# Minibinder mutations against endoribonuclease YbeY

The target was endoribonuclease YbeY from Wohlfahrtiimonas.

Target sequence: MSDLVLDVQNASTHPSIPTDDQLAIWVNNALSFIAIDEPTVELTIRFADDEEIQALNHTYRAKDKPTNVLSFPSTCNLPESDVYFLGDLIICLSVVEAEAIEQEKTFDHHLAHMVTHGVLHLLGYDHIIDEEAEEMESLEIEILEALSIKNPYEI

Starting binder sequence: MKSRSSLSSTERRFIRIAAFALKLFEQGKISAEDLRTLFSKLGEARDLPNFLDLYFYLLEIARRSQ

Computed backbone of the complex, before any changes:
Amino acid sequence: MSDLVLDVQNASTHPSIPTDDQLAIWVNNALSFIAIDEPTVELTIRFADDEEIQALNHTYRAKDKPTNVLSFPSTCNLPESDVYFLGDLIICLSVVEAEAIEQEKTFDHHLAHMVTHGVLHLLGYDHIIDEEAEEMESLEIEILEALSIKNPYEI
Amino acid sequence: MKSRSSLSSTERRFIRIAAFALKLFEQGKISAEDLRTLFSKLGEARDLPNFLDLYFYLLEIARRSQ
Repeated sequence: MSDLVLDVQNASTHPSIPTDDQLAIWVNNALSFIAIDEPTVELTIRFADDEEIQALNHTYRAKDKPTNVLSFPSTCNLPESDVYFLGDLIICLSVVEAEAIEQEKTFDHHLAHMVTHGVLHLLGYDHIIDEEAEEMESLEIEILEALSIKNPYEI
Repeated sequence: MKSRSSLSSTERRFIRIAAFALKLFEQGKISAEDLRTLFSKLGEARDLPNFLDLYFYLLEIARRSQ
């Protein structure tokens, strides 16, 4: 299993920023389901407020609205490097909190799902096409079950 | 407490973007002037949005040199 290096950047005013240890638990759990050859994996997680993530969503996704998570996979990994740079996640905690309330989930469970979802996107999973969505969702269910978080796709 | 070669996450990202820019320069995909401009801006970048903006700018320049 690869060692994890988290770069956690807090640019959010939200009162409930998870600890680096909690983030590492969620990310390491997701990575334990994926084979990575490099001995070290690096990931950046940035927490941002609505204005910042809306601007990024507009610039890089052509959607002028806040969103829960943006992911930017790395394309500058060097061959023969001991470090696999996974990429970047930007997370808007106010959107995650609003979604958790609406879906009757705890904030922590919904946030763990969003981090897991983001990590799978950085690993190249997608859910634009139905077959890919079923594979990604099935994997998310397994990963979250290992955290004792119930299937987020059940109503 | 001391470390022989402990780099911050920001320093590692600086190095990765700089290495990518130098690789593109060696391939003739960006000019020496582009490289100098990028390094000046990169020296001032401190957060992820700044680095994303520079990284995507670099990809755009390289793509147009095709």

All structures and outcomes here were predicted by a model, and none was tested experimentally.

## The two binding helices

Round 1 mutated the binder from R to Y at position 12, R to E at 13 and L to F at 52, and was far inferior by the score. In helix 1, R12 and R13 had formed salt bridges with target E42 and D88, while L52 in helix 3 had rested against target Y60 and F72. The model could not place the variant reliably. Losing two positive charges beside acidic residues was a plausible cause, though the bulkier F52 may have contributed.

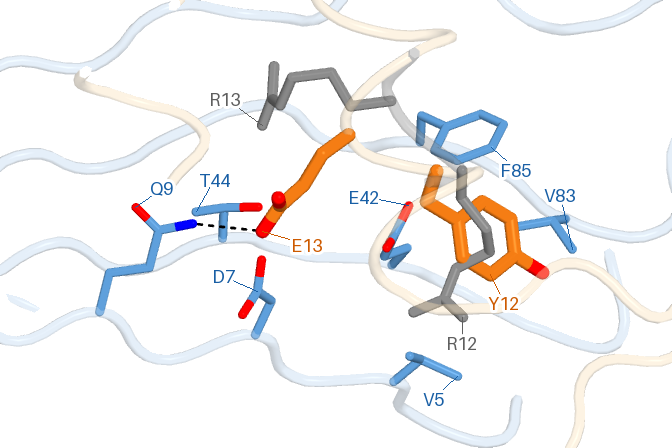
R to Y at 12 and R to E at 13 near target D7, E42 and T44, with old side chains gray, new ones orange and target residues blue. Dashes in these pictures mark polar contacts in a single prediction; the discussion ignores those that don't recur across predictions.

Round 2 changed K to R at position 23, F to H at 56 and L to K at 59, making the design more likely to bind, by the model. R23 reached target L78 and paired with target E80, where the lysine had made no lasting contact. H56 kept its predecessor's contact with target Y60 but not F72, and K59 met target T75. Binder R16 and F20 also gained packing on target C76 and L78, so a broader hold on this target loop may have helped. This became the parent sequence.

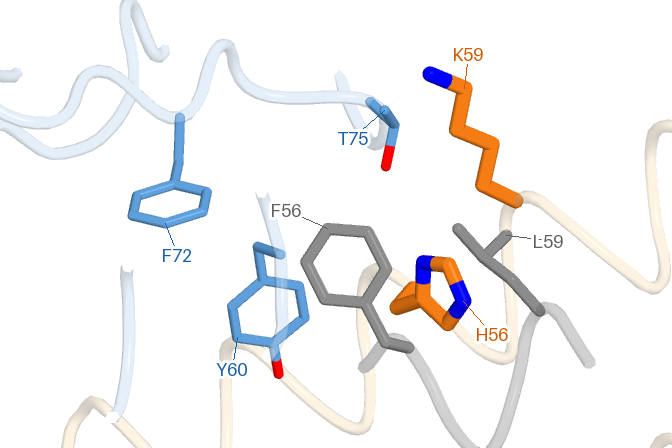
F to H at 56 and L to K at 59, with target Y60, F72 and T75.

Round 3, with R to Q at position 4, R to N at 13 and L to T at 52, was much less likely to bind, by the model. Position 4 had lain outside the interface, and no dependable binding arrangement emerged. Asparagine could not replace the charge facing target D88, and threonine offered less hydrophobic surface to target Y60 and F72. Either loss could have been responsible.

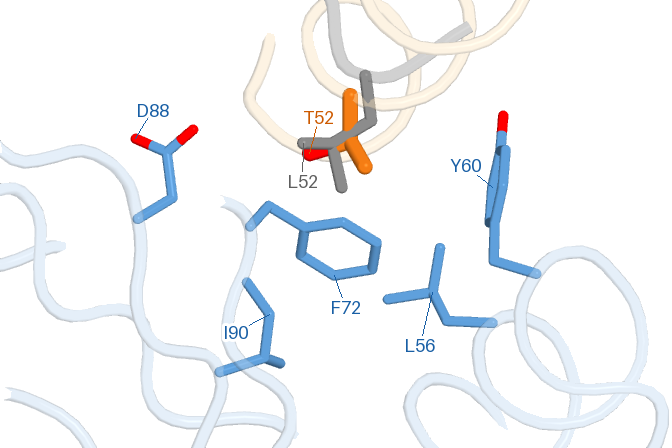
L to T at 52, with target Y60, F72 and I90.

## The target loop from S74 to E80 and the patch around E42

Round 4 brought S to A at position 9 and Y to E at 55, and was superior by the score. A9 stayed against target D7 without the serine's hydrogen bond. Like the tyrosine, E55 touched target C76, but it added hydrogen bonds to target S74 and the T75 backbone. A carboxylate probably suited the hydrogen bond donors of this loop. Both mutations entered the parent sequence.

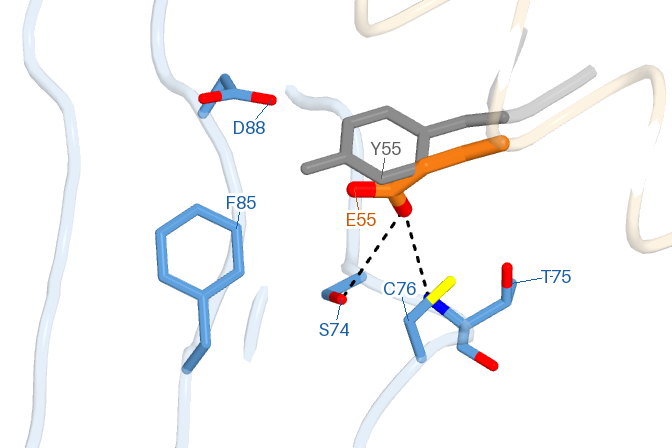
Y to E at 55, with target S74, T75 and C76.

Round 5 combined R to A at position 16, R to M at 23 and E to Y at 55, and was far inferior by the score. The binder lost the salt bridges from 16 to target E42 and from 23 to target E80, along with the hydrogen bonds from 55. All three new residues still touched the target, suggesting that packing alone was a poor substitute.

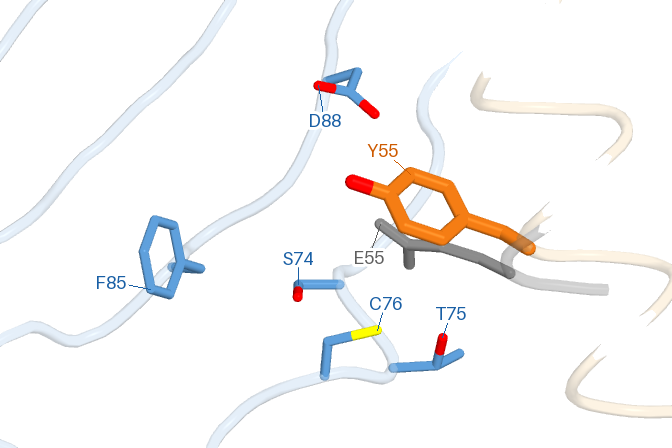
E to Y at 55, with target S74, T75 and C76.

In round 6, R to E at position 16, I to R at 17 and E to I at 55 left the design far less likely to bind, by the model. I17 had only grazed target C76, and the variant's placement was too uncertain to assign new contacts. In the parent's arrangement, E16 would probably repel target E42, and the I55 side chain could not hydrogen bond to the loop.

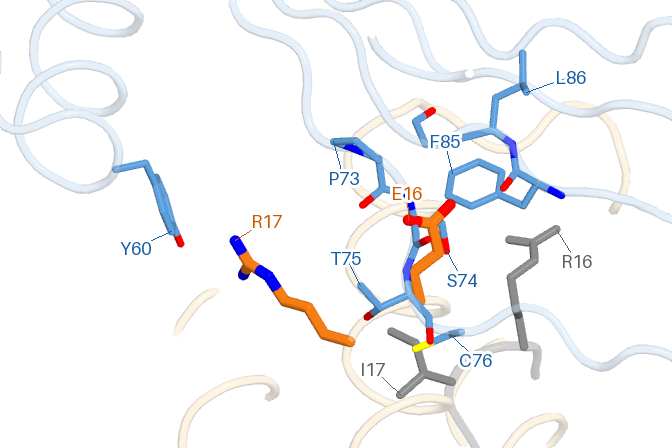
R to E at 16 and I to R at 17, overlaid on the parent's pose near target S74, C76 and F85.

Round 7 introduced S to I at position 3, R to Y at 12 and R to A at 16, and was greatly inferior by the score. Position 3 stayed out of contact. Y12 settled against target V5 and V83, A16 retained only target F85, and the binder shifted. Both salt bridges to target E42 were gone, and the new hydrophobic contacts apparently did not compensate.

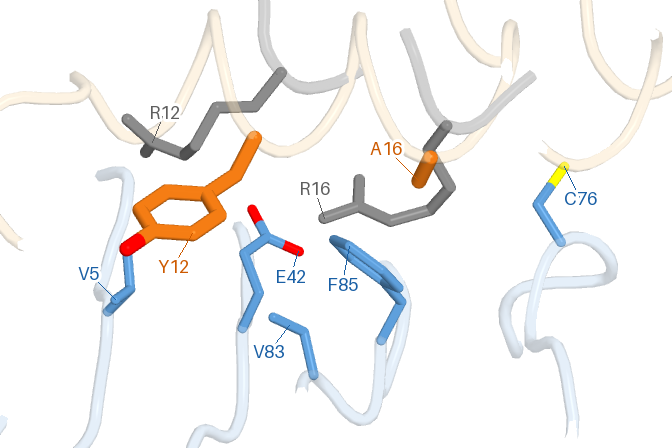
R to A at 16 and R to Y at 12, with target V5, E42, V83 and F85.

Round 8 changed R to N at position 16, R to M at 23 and H to M at 56, and was less likely to bind, by the model. N16 gave up the salt bridge to target E42 but hydrogen bonded to the target C76 backbone. M23 lay against target L78 and P79 with no charge to offer E80, and M56 only brushed target Y60. Any of these losses could have mattered.

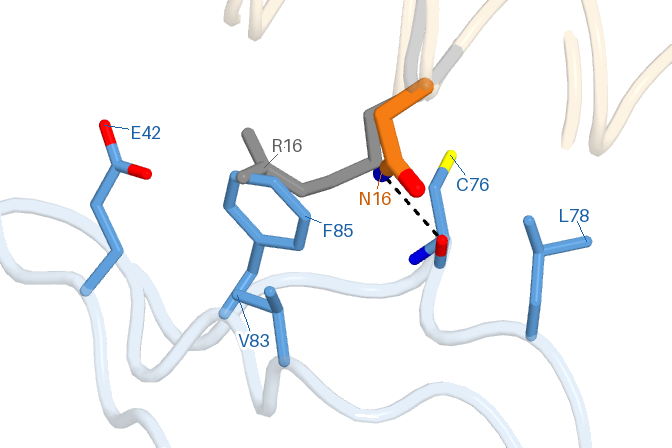
R to N at 16, with target E42, C76 and F85.

Round 9, with M to L at position 1, E to H at 55 and K to N at 59, was inferior by the score. Position 1 made no stable contact. H55 and N59 both hydrogen bonded to target T75, but the glutamate's bonds to target S74 and the T75 backbone disappeared. The loop seemed to prefer an acid at 55, although that mutation was not tested alone.

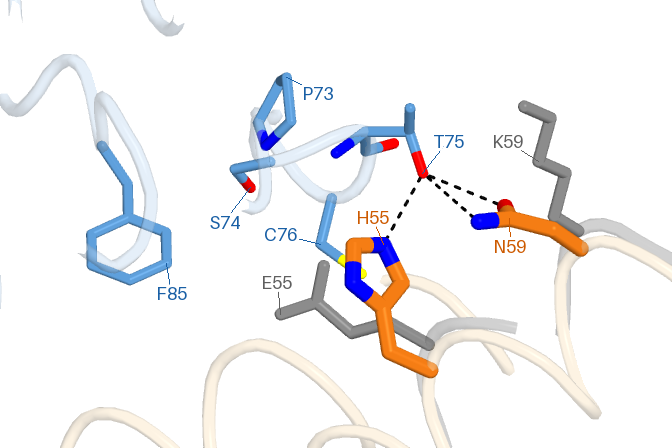
E to H at 55 and K to N at 59, with target S74, T75 and C76.

Round 10 made M to I at position 1, S to R at 3 and R to H at 23, and was about level by the score. Positions 1 and 3 remained off the interface. H23 still leaned on target L78 but lacked the salt bridge to target E80, which suggested that this bridge was dispensable. The parent sequence stayed that of round 4.

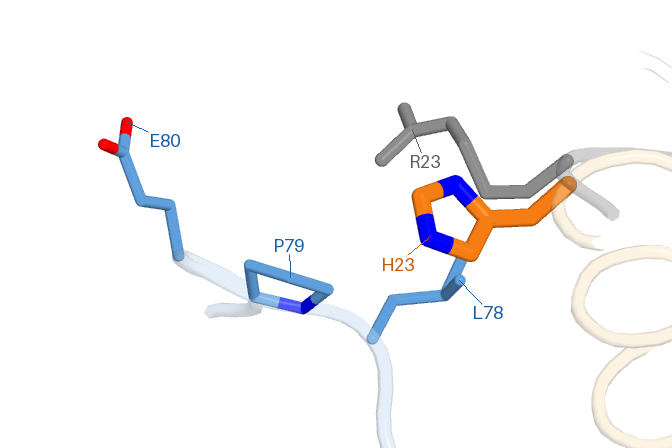
R to H at 23, with target L78, P79 and E80.

## Helix 3 and the scaffold behind the interface

Round 11 changed L to I at position 52, E to D at 55 and A to I at 62, and was more likely to bind, by the model. I52 preserved the packing with target Y60 and F72. D55 let go of target S74 and C76 and bonded to both the backbone and side chain of T75, which I62 also lightly touched. Binder R13 regained a hydrogen bond to target T44. The shorter acid may have fitted the loop more closely, but the three mutations shared the credit and all joined the parent sequence.

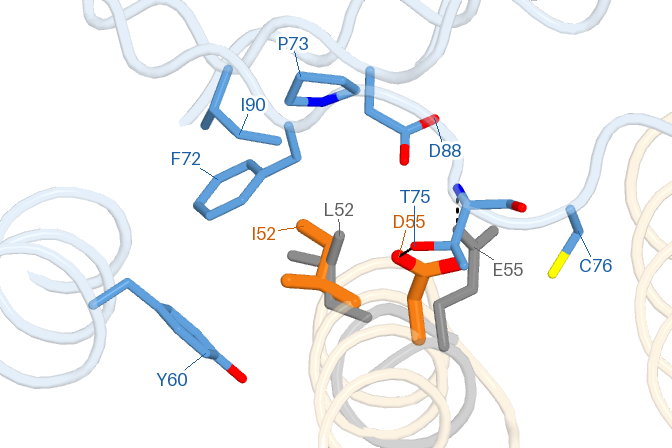
E to D at 55 and L to I at 52, with target Y60, F72 and T75.

Round 12 brought F to H at position 25, I to M at 30 and K to R at 41, and was superior by the score. None of these positions held a steady contact before or after, and binder D53 lost a backbone hydrogen bond to target Y60. The contacts did not explain the gain. This variant became the parent sequence.

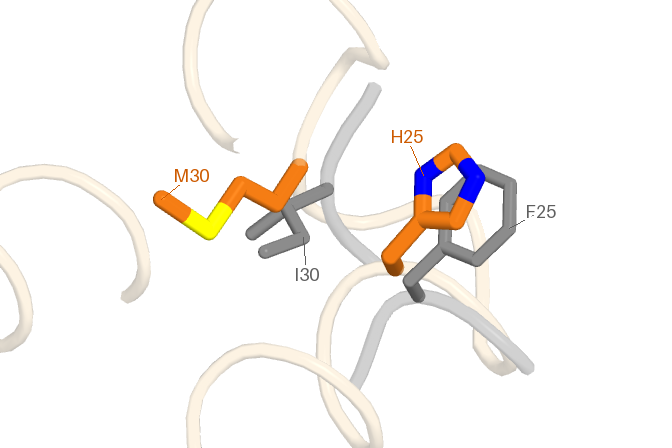
F to H at 25 and I to M at 30, with no target residue near enough to show.

## The target's strands and the residues around C76

In round 13, A to E at position 9 and F to M at 20 made the design less likely to bind, by the model. E9 gained a hydrogen bond to target T44 but brought negative charge close to target D88. M20 kept the ring's contacts with target C76 and L78 and lost T75. Repulsion, reduced packing or both may have been the cause.

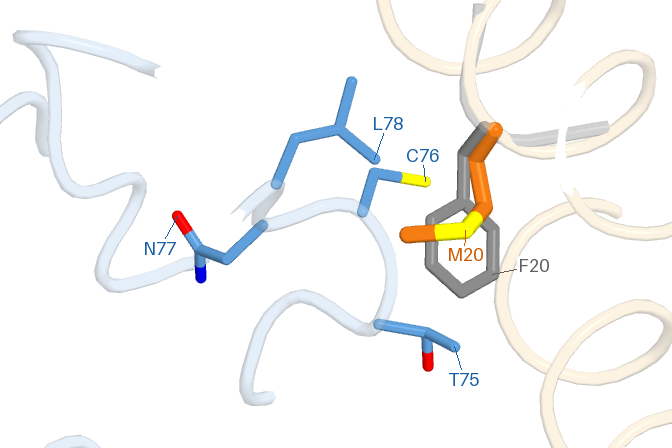
F to M at 20, with target T75, C76 and L78.

Round 14 paired A to E at position 9 with R to Q at 16, and was inferior by the score. E9 simply touched target D7, as alanine had. Q16 stayed against target C76 and F85 but exchanged the E42 salt bridge for a hydrogen bond to target S74. As with earlier replacements at 16, the missing positive charge was a likely factor.

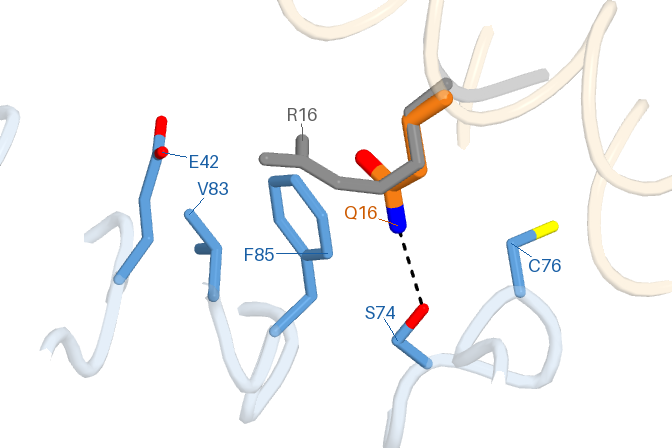
R to Q at 16, with target E42, S74 and F85.

Round 15 combined F to Y at position 20, D to Y at 55 and H to R at 56, and was far less likely to bind, by the model. Y20 added a hydrogen bond to the target T75 backbone, and R56 remained on target Y60. Y55 replaced the aspartate's bonds to target T75 with one from its own backbone and lay against target C76 and F85. Losing the acid, or crowding the loop with larger side chains, may have outweighed the added contacts.

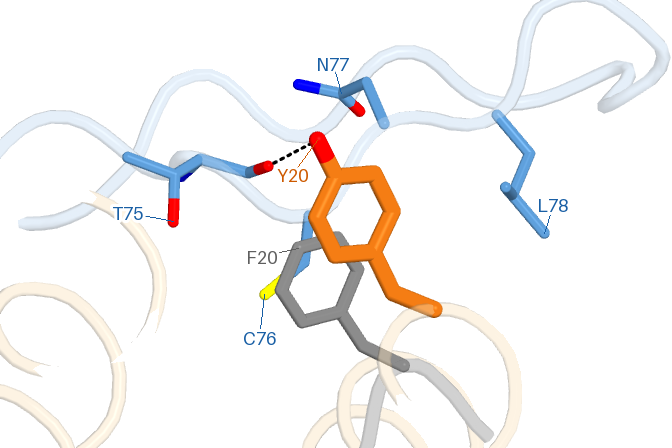
F to Y at 20, with target T75, C76, N77 and L78.

Round 16, with L to E at position 7 and L to V at 58, was about as likely to bind as its parent, by the model. Position 7 stayed clear of the target, and V58 made fuller contact with target C76 without evident benefit. Neither mutation was kept.

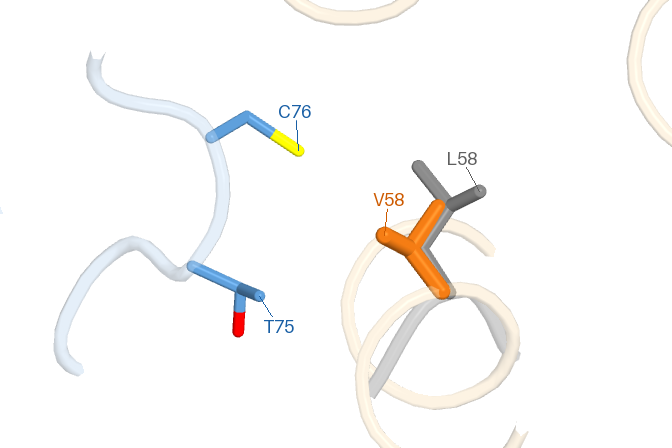
L to V at 58, with target T75 and C76.

## The whole interface

The best design came from round 12 and carried the mutations of rounds 2, 4, 11 and 12. It was far superior to the start by the score, and its interface was predicted with confidence.

Final binder sequence: MKSRSSLSATERRFIRIAAFALRLHEQGKMSAEDLRTLFSRLGEARDLPNFIDLDHYLKEIIRRSQ

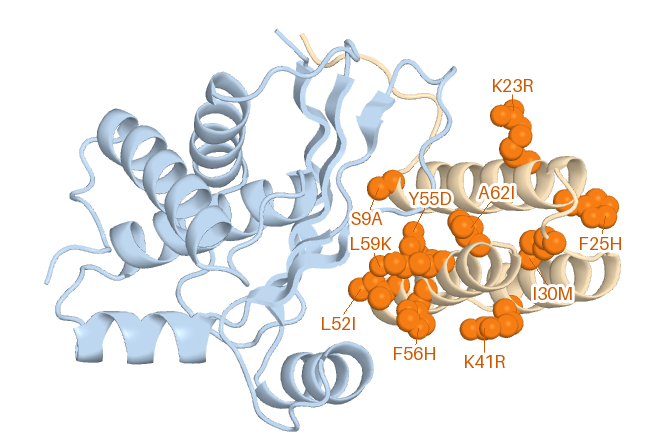
The final complex, with the target pale blue, the binder pale orange and side chains that differ from the start as orange spheres.

On binder helix 1, the predictions favored arginines at 12 and 16 facing target E42, and at 13 facing target D88. They also favored a small residue at 9 beside target D7 and phenylalanine at 20 against target T75, C76 and L78. At 23, either arginine or histidine could cover target L78.

On helix 3, the favored designs had leucine at 48 against target R46 and I90, and isoleucine or leucine at 52 against target Y60 and F72. Binder D53 and H56 also engaged target Y60, and an acid at 55 hydrogen bonded to the target loop at T75.

The predictions argued against removing the arginines at 12, 13 or 16, placing glutamate at 9, or exchanging the acid at 55 for an aromatic or hydrophobic side chain. Every round changed more than one residue, so each of these preferences remained an inference.